Biochemist: The target is a GIY-YIG domain-containing protein, or possibly one domain of it, with this sequence: MQKEYSVYMMTNERNTVIYTGVTNDLERRVYEHKQKITKGFTRRYNICKLIYTEYFSDINEAIAREKQIKAGSRKNKEQLIRDFNPKWKDLSDAL

The binder is a 123-residue nanobody that starts as: AVQLQASGGGFVQPGGSLRLSCAASGFTNYILAMGWFRQAPGKEREFVSAIQRIAGNTYYADSVKGRFTISRDNSKNTVYLQMNSLRAEDTATYYCAAIRTNAIRDRGAYSYWGQGTQVTVSS

Predicted structure:
């Protein structure tokens, strides 16, 4: 049983807020984000679409990458997304 | 761990076609993209093509654009490289590779490599 870590970005329906995170279980974490929306979680955090993923086997590398992405500008995040997922599709169905 | 099994190489005359396959096995859920590099004798291994597992975007080296097509079958964890209009300069050992990050064209960023399969284009 190999441990795998994901650095990911999610966004709201209008693509106006980008959330960056790291997790050891991407499917469950995405589900948890979506559940918060259906349970009346604050509109400010209506995060619903998985739009970017990177995978790591080393937790320290994953954490470092997540911090690097979080520290970056909106434009830097948009460039990563444009190269990876230019249509900003919700990628959760492909998990 | 991920294991990559490449197949489909062979001998072909210029102008001919070959289709390479690369099947991934093991813990593949965390592979961002799979693709192909090639190495001719005395040269460095160079990027050929890759396809993202989830988003489906494709990437090609300039030298193969319009002649090679990469595709995928996620139900089989397999990628295919259709090579048309083959030329003598396409002769190389072709390596399937898989990457976990977004540095798609960076040879040093690929975490898993298959055994090479020989492609020889000669009249």
């Amino acid at each position: 049983m190999q441990k795998e870590y994901s650095v990911y970005m999610m966004t709201n329906e209008r693509n106006t807020v980008i959330y960056t995170g790291v997790t050891n279980d991407l499917e469950r974490r995405v589900y948890e984000h979506k559940q918060k929306i259906t349970k009346g979680f604050t509109r400010r955090y209506n995060i619903c679409k998985l739009i970017y993923t990177e995978y790591f086997s080393d937790i320290n590398e994953a954490i470092a990458r997540e911090k690097q992405i979080k520290a970056g500008s909106r434009k830097n995040k948009e460039q990563l997304i444009r190269d990876f997922n230019p249509k900003w599709k919700d990628l959760s169905d492909a998990l | 761990a991920v294991q990559l099994q490449a197949s489909g190489g062979g001998f072909v005359q210029p102008g001919g076609s070959l289709r390479l396959s690369c099947a991934a096995s093991g813990f593949t859920n965390y592979i961002l993209a799979m693709g192909w590099f090639r190495q001719a004798p005395g040269k460095e291994r160079e990027f050929v093509s890759a396809i993202q597992r989830i988003a489906g975007n494709t990437y090609y080296a300039d030298s193969v654009k319009g002649r090679f097509t990469i595709s995928r079958d996620n139900s089989k964890n397999t990628v295919y490289l259709q090579m048309n209009s083959l030329r003598a300069e396409d002769t190389a050992t072709y390596y399937c590779a898989a990457i976990r990050t977004n540095a798609i064209r960076d040879r040093g960023a690929y975490s898993y490599w298959g055994q090479g399969t020989q492609v020889t284009v000669s009249s």

Numbering is sequential along each chain and follows no antibody scheme. Where is the site?

Structural biologist: It spans the target's strand from Y52 to F56, helix and loop residues between L80 and L95, and a few others nearby. All structures and effects on binding here are computed predictions rather than measurements. Each design is compared with the baseline, the best one so far.

Biochemist: If the starting binder acquires I54N, which way does binding move?

Structural biologist: Downward, the prediction says. The mutation replaces a hydrophobic CDR2 side chain with a polar amide. Neither version is placed reliably on the target, so contacts can't explain the drop.

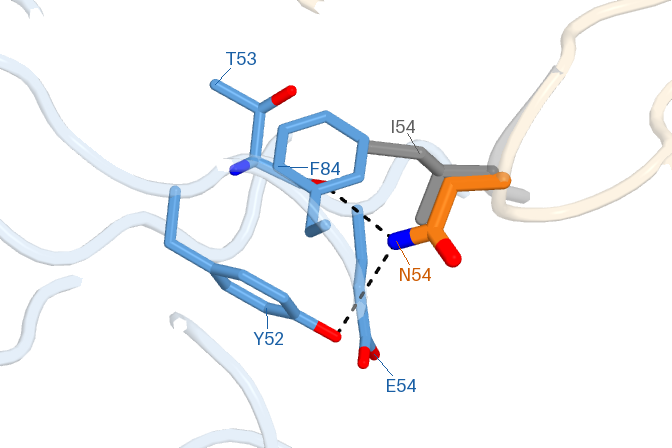
I54N near target Y52, T53, E54 and F84, with the old binder laid onto the new pose, the old side chain gray, the new one orange and target residues blue. Here and below, any dashes link polar atoms that lie close in one sampled model; the text goes by what most predictions agree on, which may be fewer bonds.

Biochemist: Does Y30F disrupt association with the target?

Structural biologist: Yes, predicted association is weaker. This CDR1 residue keeps its ring and loses its hydroxyl, but both binding modes are too uncertain to say why that matters.

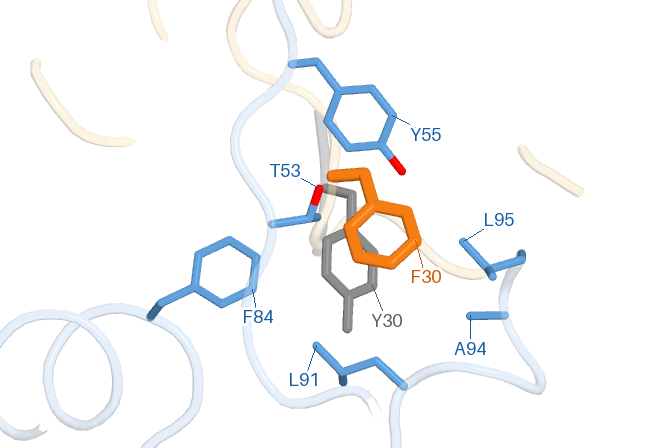
Y30F near target Y55, F84 and L91, with the old binder laid onto the new pose.

Biochemist: In what direction, if any, do N29D and N102D together move binding?

Structural biologist: Downward, as modelled. Two neutral amides, in CDR1 and CDR3, become negatively charged. That may suit a site with several acidic residues poorly, but there is no dependable pose, and I can't separate the two mutations.

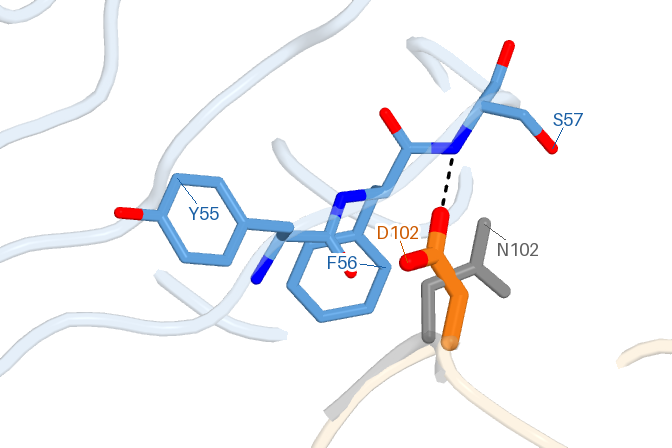
N102D near target Y55, F56 and S57, with the old binder laid onto the new pose.

Biochemist: Is Y30F combined with Q52T predicted to improve on the baseline?

Structural biologist: No, it's roughly equal. This design does settle into a defined pose, with binder F30 against target T53, Y55, F84, L91, A94 and L95, while T52 in CDR2 makes no consistent contact. Since Y30F alone fares worse, Q52T may offset its cost. The starting binder remains the baseline.

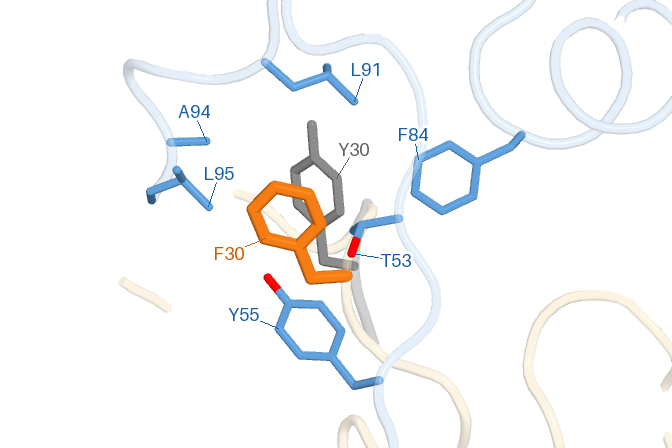
Y30F in the double mutant near target Y55, F84 and L95, with the old binder laid onto the new pose.

Biochemist: Is the N29K design predicted to bind more strongly?

Structural biologist: Yes, it appears to. Where the starting binder's placement is uncertain, K29 in CDR1 now forms a salt bridge with E27 on a target helix. The long, positively charged lysine plausibly helps fix the binder's orientation. N29K joins the baseline.

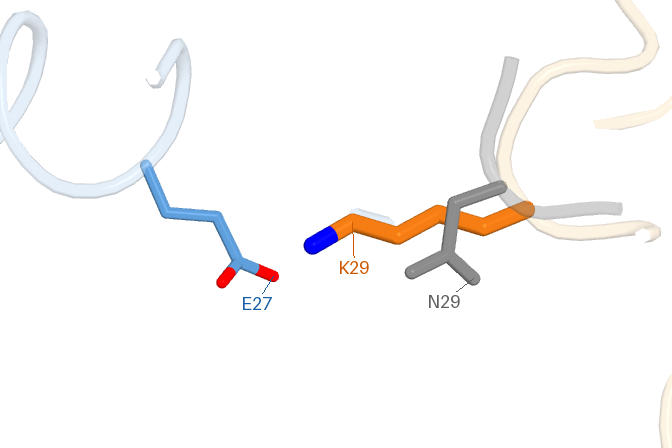
N29K beside target E27.

Biochemist: Does Y30M improve binding?

Structural biologist: No, it makes predicted binding far worse. In the baseline, binder Y30 rests against target E4 and Y55, and with methionine the binder has no clear placement. A flexible chain probably can't replace the broad, rigid face of the ring. Y30 stays.

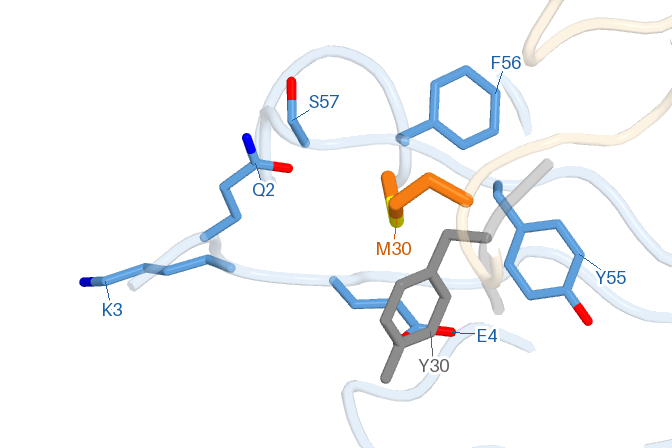
Y30M near target E4, Y55, F56 and S57.

Biochemist: Suppose the baseline acquires N57T. Where does binding go?

Structural biologist: Sharply upward, by the prediction. N57 in CDR2 hydrogen-bonds to the backbone of target D83 and touches target P86, whereas T57 bonds to the backbone of target F84. Elsewhere, binder F27 gains contact with target E4, binder N102 gains a backbone hydrogen bond to target E54, and binder A55 loses contact with target N85. The shorter threonine may let the whole binder seat better. N57T is carried forward.

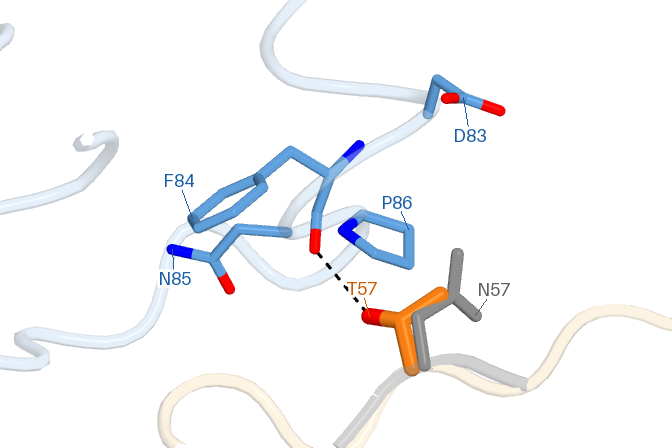
N57T beside target D83, F84, N85 and P86.

Biochemist: Does L32D disrupt association?

Structural biologist: Yes, the modelled disruption is severe. L32 in CDR1 lies against target T53, E54, Y55 and F84, bridging the strand and a helix. With aspartate, no reliable pose remains. Burying a charge there, beside the target's acidic E54, is probably costly, so the baseline keeps leucine.

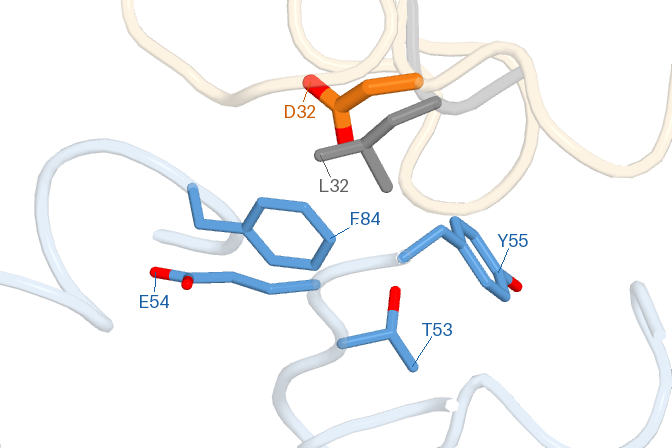
L32D among target T53, E54, Y55 and F84.

Biochemist: Which way, if at all, does N102R move binding?

Structural biologist: Steeply downward in the prediction. N102 in CDR3 fits against target Y52 and E54 and makes a backbone hydrogen bond to the latter. Arginine leaves the binding mode unresolved. Despite the acidic neighbour, it may simply be too large for this spot, and it isn't kept.

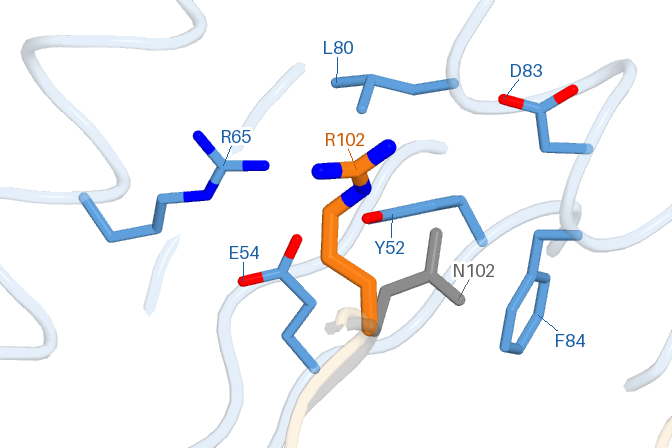
N102R near target Y52, E54, R65, L80 and F84.

Biochemist: Is the design with Q52N and I54L expected to be an improvement?

Structural biologist: Yes, a predicted improvement. In CDR2, Q52 touches target F84, and the shorter N52 keeps that contact while adding a hydrogen bond to its backbone. Binder I54 meets target Y55, L91 and A94, whereas L54 meets target L91, A94 and L95, a hydrophobic patch that should suit leucine.

Binder A55 also trades target L91 for N85, binder T57 reaches target P86, and binder N102 gains a hydrogen bond to target Y52, while binder F27 leaves target E4. Neither mutation can take the credit alone, and both enter the baseline.

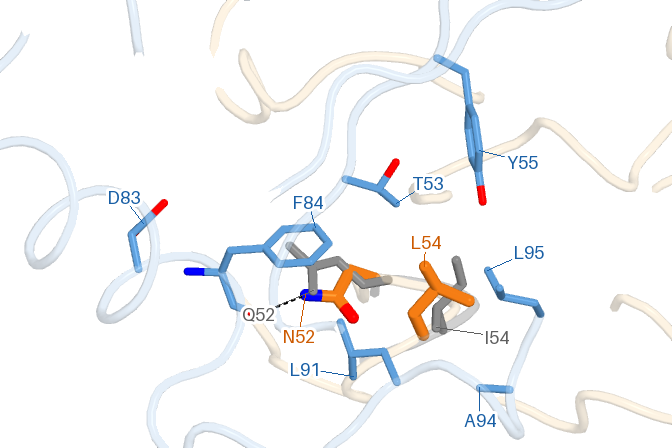
Q52N and I54L near target Y55, F84, L91, A94 and L95.

Biochemist: Is T57V predicted to bind more strongly?

Structural biologist: No, it appears comparable. Valine has much the same shape as threonine and keeps this CDR2 position against target P86, but loses the hydrogen bond to the target's F84 backbone. That suggests a compact, branched shape matters more here than the bond. The baseline retains T57.

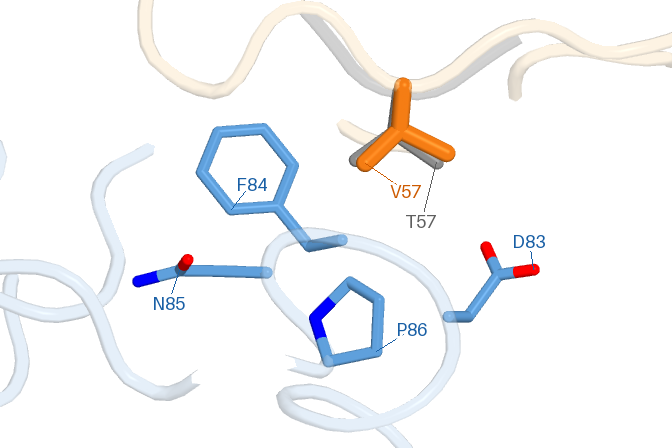
T57V beside target D83, F84, N85 and P86.

Biochemist: Does I99T improve binding?

Structural biologist: No, computed binding is worse. Neither residue at this CDR3 position touches the target consistently, yet contacts disappear elsewhere: binder L32 with target E54, binder R100's packing against target Y55, and binder T101 with target F56. Isoleucine may support the loop shape that presents those residues to the strand. I99 stays.

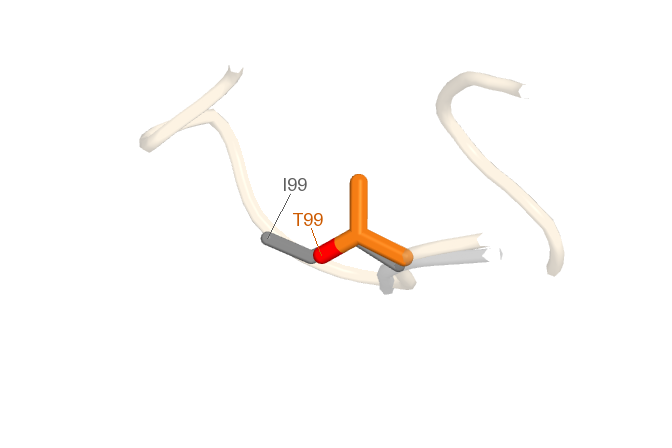
I99T, with no target residue close enough to be drawn.

Biochemist: If the baseline takes on F27S, which way does binding move?

Structural biologist: Probably nowhere, as the prediction stays about flat. In this baseline, F27 in CDR1 has no persistent contact with the target, and neither does serine. The large ring seems dispensable for the interface, though the baseline is unchanged.

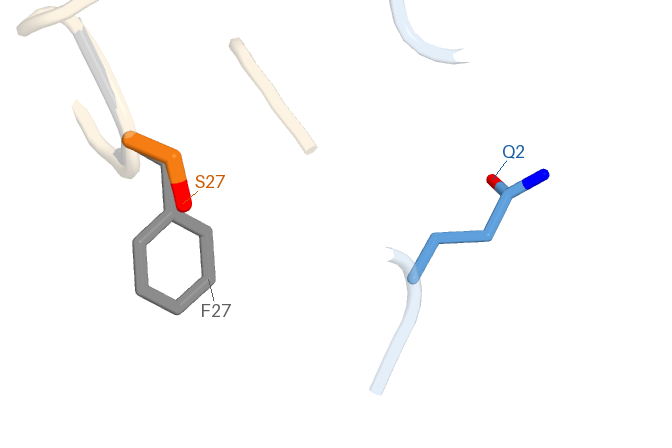
F27S near target Q2.

Biochemist: Do N52M and R100V together disrupt association?

Structural biologist: Yes, predicted association is far weaker. Methionine in CDR2 lacks the amide with which N52 can bond to the target's F84 backbone. R100 in CDR3 forms a salt bridge with target E4, lies against target Y55 and pairs with it backbone to backbone, and valine has neither its charge nor its reach. The double mutant can't be placed with confidence. Either mutation or both could be responsible, and neither is kept.

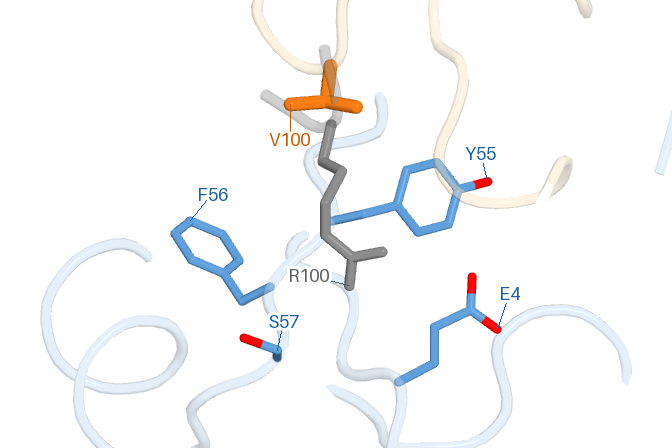
R100V near target E4, Y55, F56 and S57.

Biochemist: In what direction does Y30F with N52D move binding?

Structural biologist: Far downward, as computed. Binder F30 still touches target E4 and Y55, as tyrosine does. Binder D52 stays against target F84 but loses the hydrogen bond to its backbone, perhaps because aspartate has no side-chain donor. Binder L32 also loses contact with target E54, and binder N102 loses its backbone bond to that residue. Y30F alone is unfavorable in the starting binder, so I can't pin this on N52D. Both are left out.

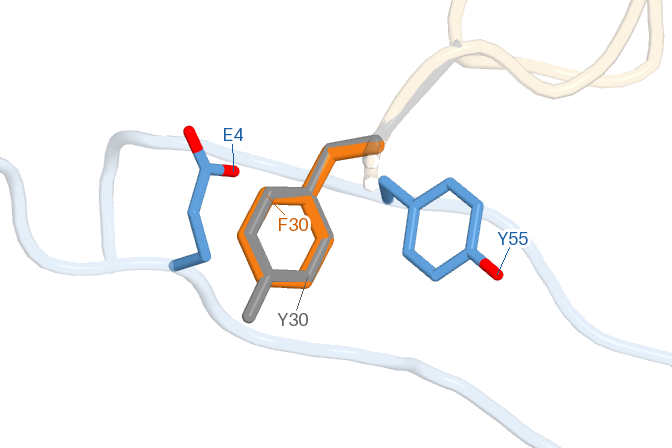
Y30F beside target E4 and Y55.

Biochemist: Is N102L predicted to improve on the baseline?

Structural biologist: No, it's a large step backward. Leucine in CDR3 keeps contact with target Y52 and E54 and also reaches target L80 and F84. However, asparagine's hydrogen bond to target Y52 and the backbone bond to target E54 both vanish, as does binder L32's contact with E54. The added hydrophobic contact apparently can't make up for a precise polar fit.

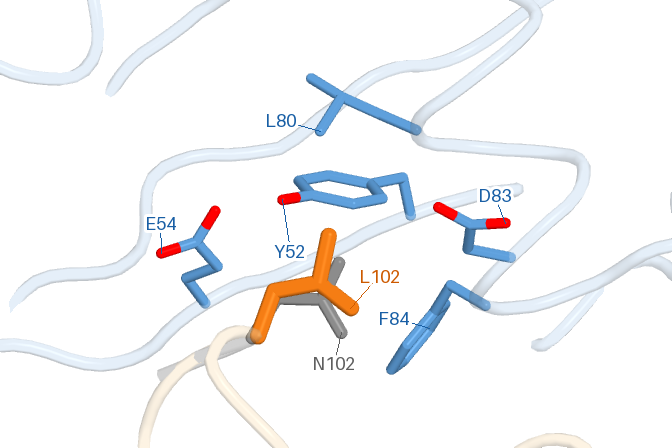
N102L among target Y52, E54, L80, D83 and F84.

Biochemist: Which design ranks best overall?

Structural biologist: The one carrying N29K, Q52N, I54L and N57T. It is predicted to bind far better than the start, with a confidently modelled interface. Its sequence is: AVQLQASGGGFVQPGGSLRLSCAASGFTKYILAMGWFRQAPGKEREFVSAINRLAGTTYYADSVKGRFTISRDNSKNTVYLQMNSLRAEDTATYYCAAIRTNAIRDRGAYSYWGQGTQVTVSS

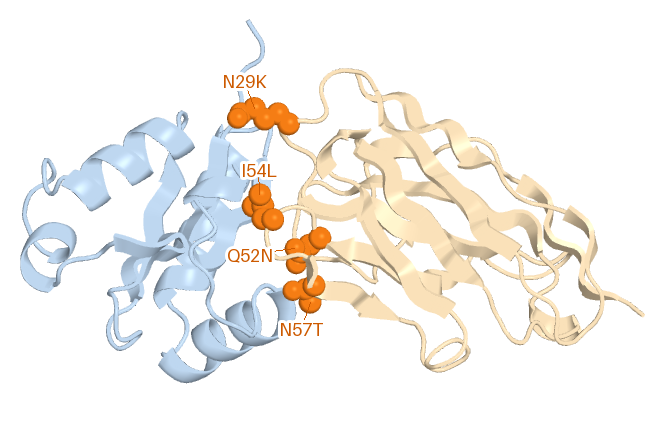
The whole final complex, with the target pale blue, the binder pale orange and side chains that differ from the start as orange spheres.

Biochemist: So what does this target want from a binder?

Structural biologist: The predictions favor covering both the strand and the neighbouring helices and loops. Along the strand, they favor binder Y30 against target E4 and Y55, hydrophobic binder L32 between the strand and target F84, and a small amide at binder 102 hydrogen-bonding to target Y52. Binder T101 meets target F56, and binder I99 seems to give indirect support. Positive charges at binder K29 and R100 pair with target E27 and E4, respectively.

In CDR2, they favor N52 bonding to the target's F84 backbone together with L54 on the target's L91, A94 and L95 patch, plus a compact threonine or valine at binder 57. Binder A55 and Y59 add hydrogen bonds to target K89 and D83, though no design varies them.

They disfavor a negative charge at binder 32, methionine at 30, threonine at 99, and arginine or leucine at 102. Asparagine at binder 54 also fares poorly in the starting background, as do both paired mutations that remove N52 from the best design. Touching more of the target is not enough when it costs well-placed hydrogen bonds.